User: The target is a SET domain-containing protein from Methanomicrobia, and the binder is a 72-residue minibinder.

Target: MLFITVKDSPGRGRGIFAQRNFKTGEVIEICPVIVLPTEEIDALELTQLYNYYFAWGPDSKDAAIALGYGSLYNHSYTPNARYYKDFDNKLLKYVCIRDIKEDEEITINYNCDPEDKNPVWFDLAGPEDI

Starting design: QSIEPLPFHMDLNDPHKKMKMGKYLLEIFEENGSLSENAQRFLKASADFFRKFPDYPEELRFFENLIELVSQ

Predicted complex (target, then binder):
Amino acid sequence: MLFITVKDSPGRGRGIFAQRNFKTGEVIEICPVIVLPTEEIDALELTQLYNYYFAWGPDSKDAAIALGYGSLYNHSYTPNARYYKDFDNKLLKYVCIRDIKEDEEITINYNCDPEDKNPVWFDLAGPEDI
Amino acid sequence: QSIEPLPFHMDLNDPHKKMKMGKYLLEIFEENGSLSENAQRFLKASADFFRKFPDYPEELRFFENLIELVSQ
Repeated sequence: MLFITVKDSPGRGRGIFAQRNFKTGEVIEICPVIVLPTEEIDALELTQLYNYYFAWGPDSKDAAIALGYGSLYNHSYTPNARYYKDFDNKLLKYVCIRDIKEDEEITINYNCDPEDKNPVWFDLAGPEDI
Repeated sequence: QSIEPLPFHMDLNDPHKKMKMGKYLLEIFEENGSLSENAQRFLKASADFFRKFPDYPEELRFFENLIELVSQ
């Protein structure tokens, strides 16, 4: 039992919400990943998976598709969680970086680093943002 | 116009994704003659990313050249 659930997140599609309290440092989920070598990334462009893959490998040249809930967490510049990539074991680990209350949405920074304030590309998507 | 927005991508510290967005922003600049402050921040952040890794000299040159072009 992971004690997380998928719900609508208004204005952000679906999101991941806590079903219990989580403490700072606690592991939320360990997602196995399917690794695709670099040459398969162009094929992902033909699918919706292009919106959900993670860069993979120490040189970030490969792609990975997260299993479990790994591709459903929404972005925040003030996230309550972060992810870590374990290349050797092909795992994506989600960890609390502040206390999370039951029913709170669990968020990450899509720049990986929770302190990174650089704009994510969907903040650049509209004509007024470019 | 003919320029389509890029799809949203998770996990942005990815050289492939940064290059796709950089090329999109070049097209926007060529169309409009300018880029927004946020777009310029993305270019700078992308150049900083590629400076950290010796594997990406061509990508760094692309972003450095685009930053220079936009600042003229």

How does this design sit on the target?

Reply: All structures and binding effects here come from a prediction model, not from experiments. The binder lays a loop, P7 to D14, across an aromatic-rich surface. Its M10 pairs backbones with target N51 and rests among target Y52, F54, S71 and Y110. Binder D11 forms a salt bridge with target K85, and binder L12 lies against target Y110, V120 and W121. The binder's first helix meets target I41, E45, Y50 and Y53, while its second meets the target's C-terminal loop.

User: What does H9R do in the binder's loop?

Reply: Predicted binding is about unchanged, so the starting design remains the running best. H9 lies against target Y50 and W121, whereas arginine pairs backbones with target N51, touches Y52 and hydrogen-bonds to N74. The exchange appears to be roughly even.

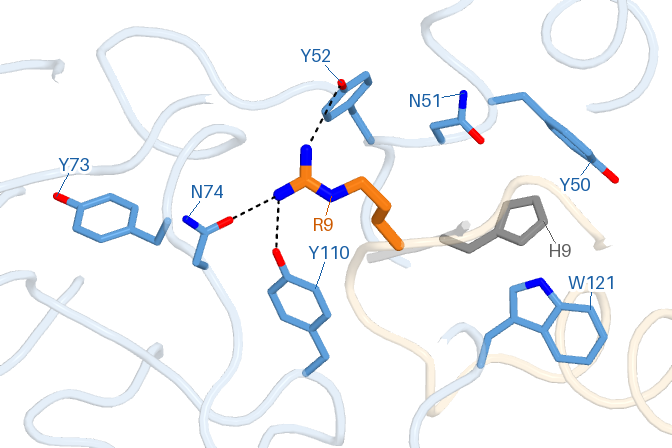
Binder H9R near target Y50, N51, Y52, N74 and W121, with the old side chain gray, the new one orange and target residues blue. Throughout, dashed lines are the polar contacts of just the one model drawn; some don't hold up in repeat predictions, and the text doesn't count them.

User: What about H9F with S36Y?

Reply: The predicted effect is neutral, and neither replacement is kept. Phenylalanine preserves histidine's ring contacts with target Y50 and W121. In a later binder loop, S36 hydrogen-bonds to the backbone of target D129, while tyrosine finds no lasting partner.

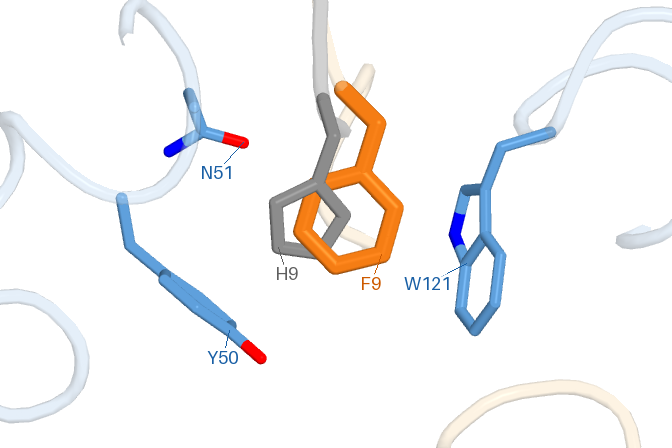
Binder H9F with target Y50, N51 and W121.

User: How does L12N fare?

Reply: This variant is a better predicted binder and becomes the running best. Asparagine retains leucine's backbone pairing with target Y110 and its contact with V120. It trades nonpolar contact with target Y110 and W121 for hydrogen bonds to N111 and the backbones of P119 and W121. The site probably suits an amide because polar groups lie among its hydrophobic side chains.

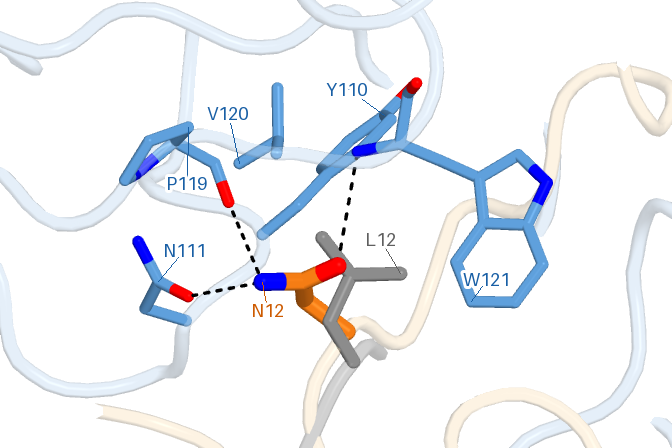
Binder L12N among target Y110, N111, P119, V120 and W121.

User: And H16R together with S34R?

Reply: The pair is computed to be favorable, and both join N12 in the running best. In the first helix, H16 touches target I41 and hydrogen-bonds to Y50. The longer arginine stays against I41 and reaches the backbone of target T38. Binder loop residue S34 only grazes target I130, and R34 has no consistent contact. That suggests R16 matters more, but no variant separates them.

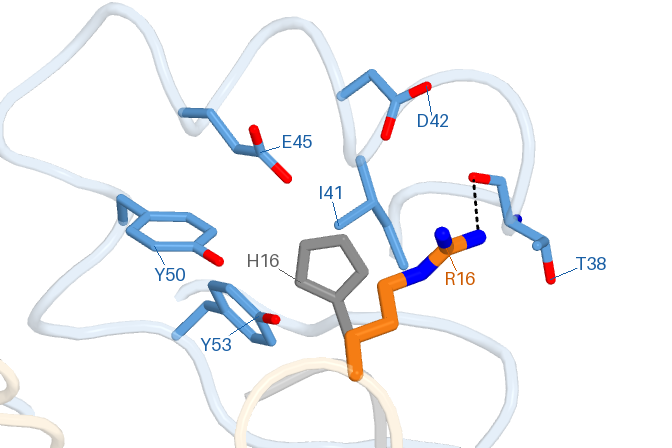
Binder H16R with target T38, I41, E45, Y50 and Y53.

User: What does H9R do on this background?

Reply: It is predicted to bind about equally well and is not kept. Histidine's contacts with target W121 give way to hydrogen bonds with target R12, N51, N74 and Y110. Several use the binder's backbone, and the added bonds seem only to offset what is lost.

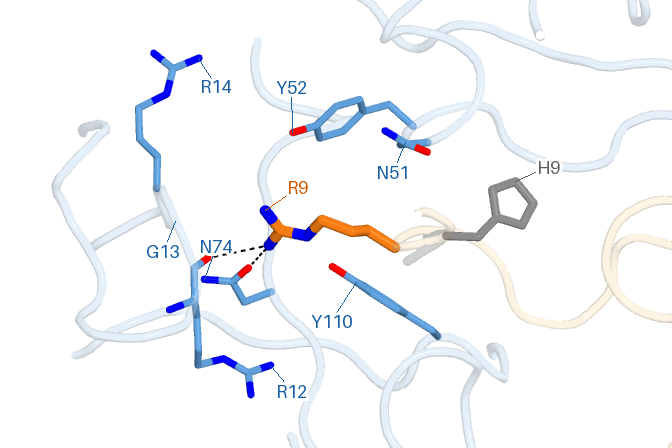
Binder H9R with target R12, N51, N74 and Y110.

User: What happens with N13F and L35F?

Reply: The variant is a far poorer predicted binder, so both loop replacements are dropped. Beforehand, N13 hydrogen-bonds to the backbone of target N111, and L35 just brushes target I130. Phenylalanine's side chain cannot make that bond, but the variant cannot be placed reliably on the target, so its contacts and the responsible replacement are unknown.

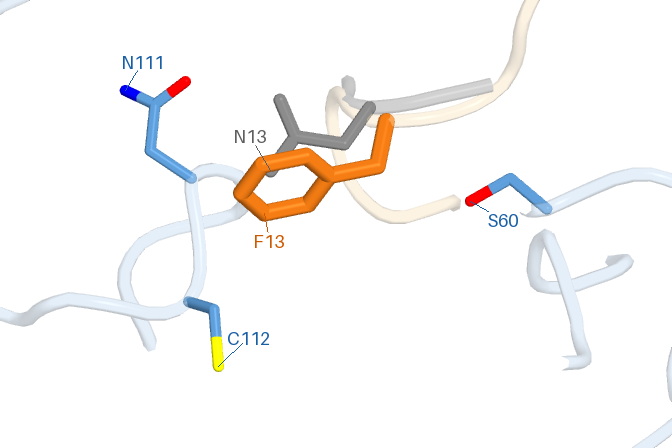
Binder N13F with target S60, N111 and C112.

User: How about S36T?

Reply: It is computed to make little difference, and serine stays. Both residues touch target D129 and I130 and hydrogen-bond to their backbones. Threonine retains a hydroxyl, and there seems to be room for its extra methyl.

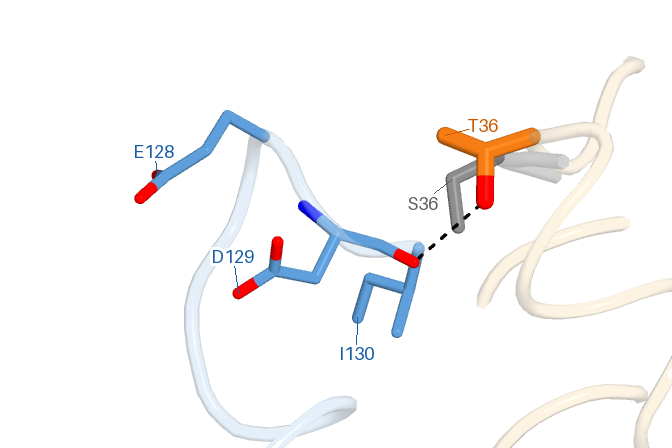
Binder S36T beside target E128, D129 and I130.

User: What does N12L do?

Reply: The predicted effect is negative, so N12 is retained. Leucine still pairs backbones with target Y110 and touches V120, but loses the hydrogen bonds to N111, P119 and W121. This reversal agrees with L12N and supports the idea that the site rewards a polar side chain.

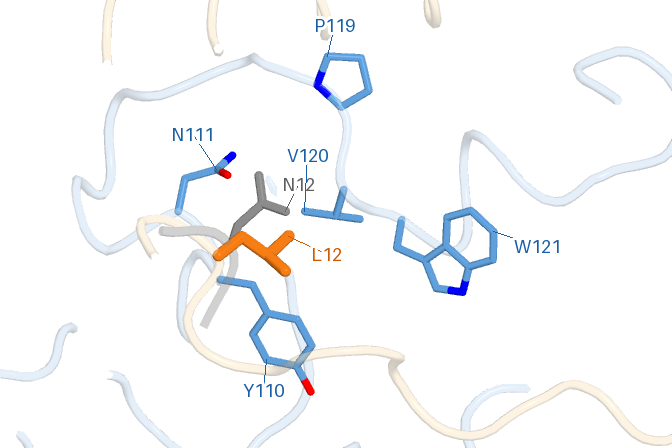
Binder N12L among target Y110, N111, P119, V120 and W121.

User: And M10E with L25M?

Reply: This variant is expected to be a weaker binder and is set aside. Glutamate sits among the same target residues as methionine, Y52, F54, S71 and Y110, but the backbone pairing with N51 disappears. In the first helix, M25 keeps leucine's contact with target I130 and adds L124. Burying a charge among aromatic rings is the likelier cost, although M10E is not tried alone.

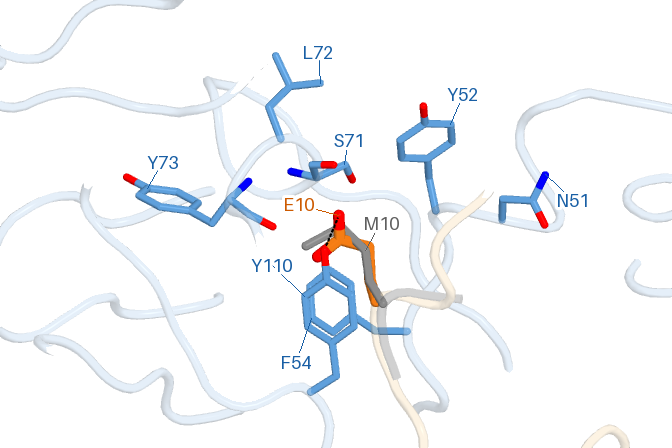
Binder M10E with target N51, Y52, F54, S71 and Y110.

User: What is the effect of D55H?

Reply: It is computed to be strongly unfavorable, and D55 stays. This binder loop aspartate rests against target K61, close to the like-charged D59. Histidine might ease that repulsion, but would also give up attraction to the lysine. The model finds no dependable arrangement for the variant, so the cause is uncertain.

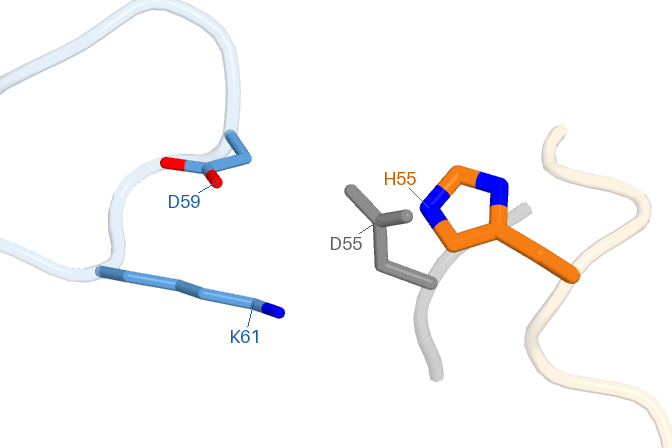
Binder D55H, laid onto the earlier design's pose, near target D59 and K61.

User: How does M21V fare?

Reply: It is predicted to bind far better, and V21 joins N12, R16 and R34 in the running best. From the first helix, methionine lies against target W121 and L124, while valine only skims L124. Elsewhere, binder N38 gains a hydrogen bond to the backbone of target D123, binder N12 loses its bond to target W121, and binder Y24 and I28 leave target I130. A smaller side chain may let the target's C-terminal loop settle differently, though the contacts do not explain so large an effect.

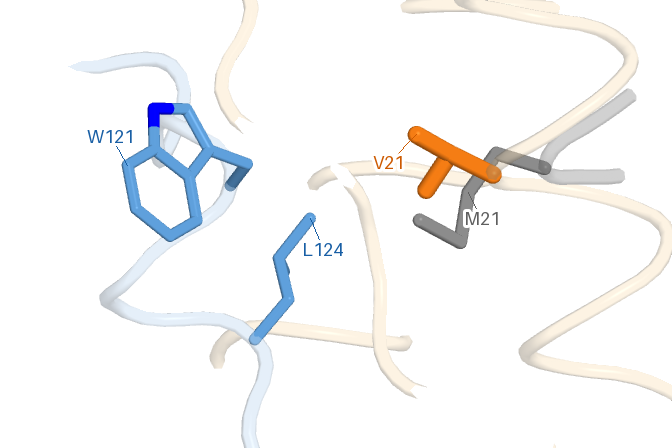
Binder M21V with target W121 and L124.

User: What about N38Y, in the second helix?

Reply: The predicted effect is strongly negative, so N38 remains. Tyrosine keeps the contact with target P119 and adds L124, but loses asparagine's hydrogen bond to the backbone of D123. A compact hydrogen-bond donor seems more useful here than extra nonpolar surface.

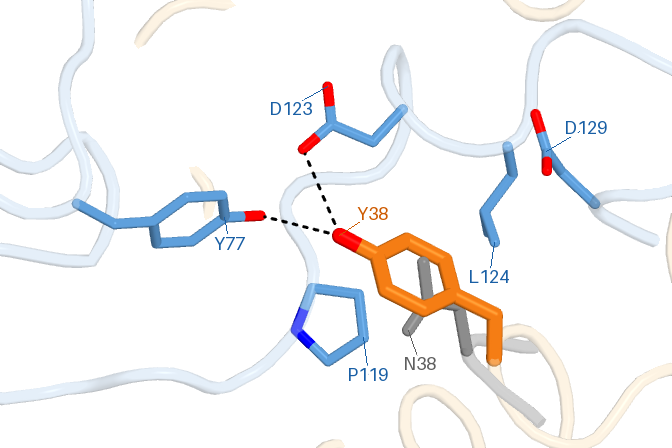
Binder N38Y with target P119, D123 and L124.

User: And D14N?

Reply: This is a much poorer predicted binder, and it is not carried forward. Both loop residues hydrogen-bond to target Y53 and touch Y53 and A55, so the direct contacts do not explain it. Binder R16 does lose its bond to target Y53 and pairs with target D42. The aspartate's charge may therefore help position its neighbors.

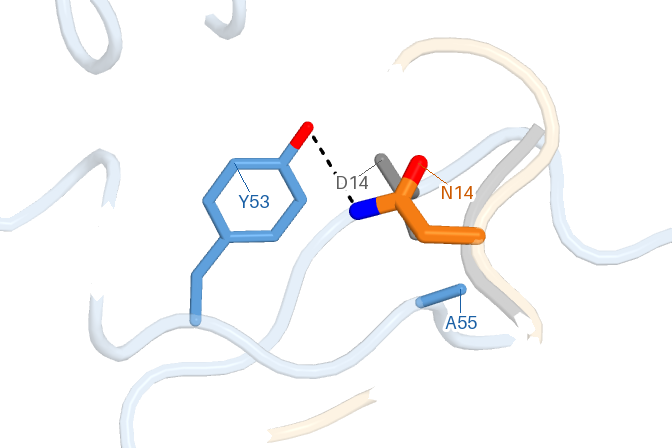
Binder D14N beside target Y53 and A55.

User: What does H9R do with V21 present?

Reply: Here it is predicted to bind far worse, and histidine stays. Arginine again leaves target W121 for N51, Y52 and N74, while binder F8 loses contact with target N51, Y52 and Y110 and gains Y50. Displacing F8 may be the cost. A replacement that is neutral on earlier backgrounds need not stay neutral once the interface shifts.

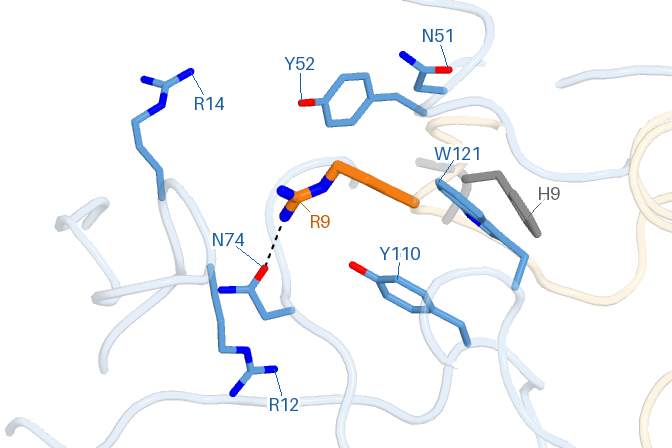
Binder H9R with target N51, Y52, N74, Y110 and W121.

User: How about N12S?

Reply: The variant is expected to be a much weaker binder, leaving the running best unchanged. Serine retains the backbone pairing with target Y110 and the hydrogen bond to N111, but no longer reaches V120 or the backbone of P119. Taken with leucine, this suggests that the position needs both polarity and sufficient length.

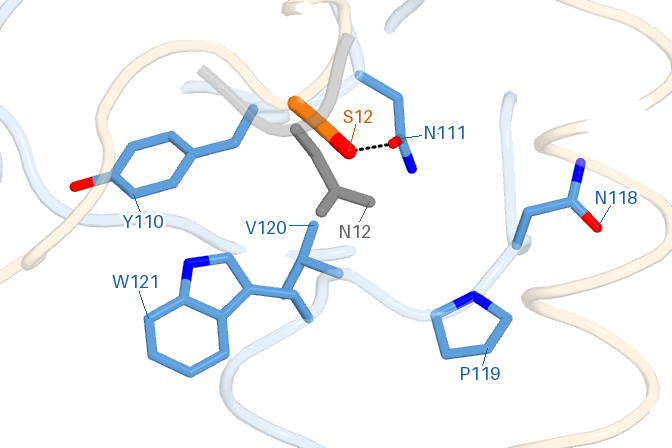
Binder N12S among target Y110, N111, P119 and V120.

User: What happens with K17S and N38D?

Reply: Together they are computed to be highly unfavorable, and neither is kept. In the first helix, K17 lies along target Y50 and hydrogen-bonds to its backbone and to Y53, whereas the short serine makes no stable contact. Binder D38 still touches target P119 but loses the bond to the D123 backbone, plausibly because a carboxylate cannot donate one. Either loss could account for the outcome.

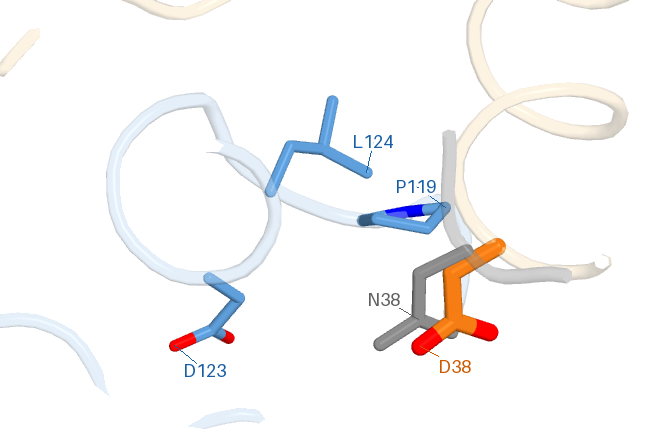
Binder N38D with target P119, D123 and L124.

User: Which design is best overall?

Reply: The variant carrying L12N, H16R, M21V and S34R is predicted to bind far better than the start, and its interface is modelled with confidence.

Final design: QSIEPLPFHMDNNDPRKKMKVGKYLLEIFEENGRLSENAQRFLKASADFFRKFPDYPEELRFFENLIELVSQ

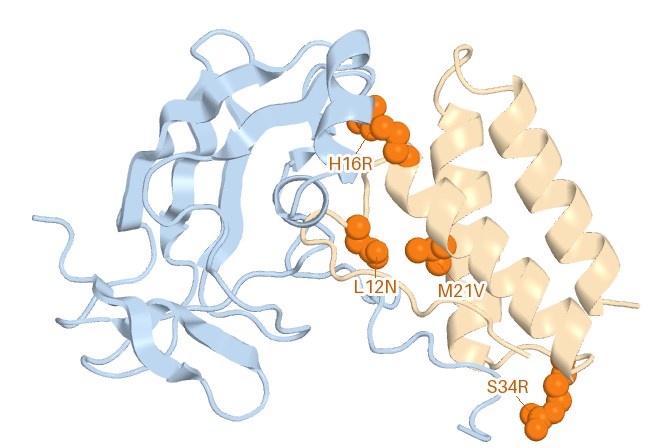
The whole final complex, with the target pale blue, the binder pale orange and the side chains that differ from the start as orange spheres.

User: What does this target want from a binder?

Reply: The predictions favor a binder loop that combines hydrophobic anchors with well-placed polar groups. Binder F8 and M10 sit among the target's aromatic rings, D11 pairs with target K85, and N13 bonds to the backbone of target N111. Single replacements support asparagine at binder position 12, bridging target N111 and P119, and aspartate at 14, beside target Y53.

Beyond that loop, they favor the smaller valine over methionine at 21, an amide at 38 for the backbone of target D123, and aspartate at 55 beside target K61. Long basic side chains at 16 and 17 appear to suit target Y53 and nearby backbone groups, though that evidence comes from paired replacements. Binder position 36 seems tolerant.

The predictions argue against leucine or serine at 12, removing the charge at 14 or 55, tyrosine at 38, and arginine at 9 once V21 is present. Less certainly, because each comes with another replacement, they also discourage an acid at 10 or 38, phenylalanine at 13 or 35, and a short side chain at 17.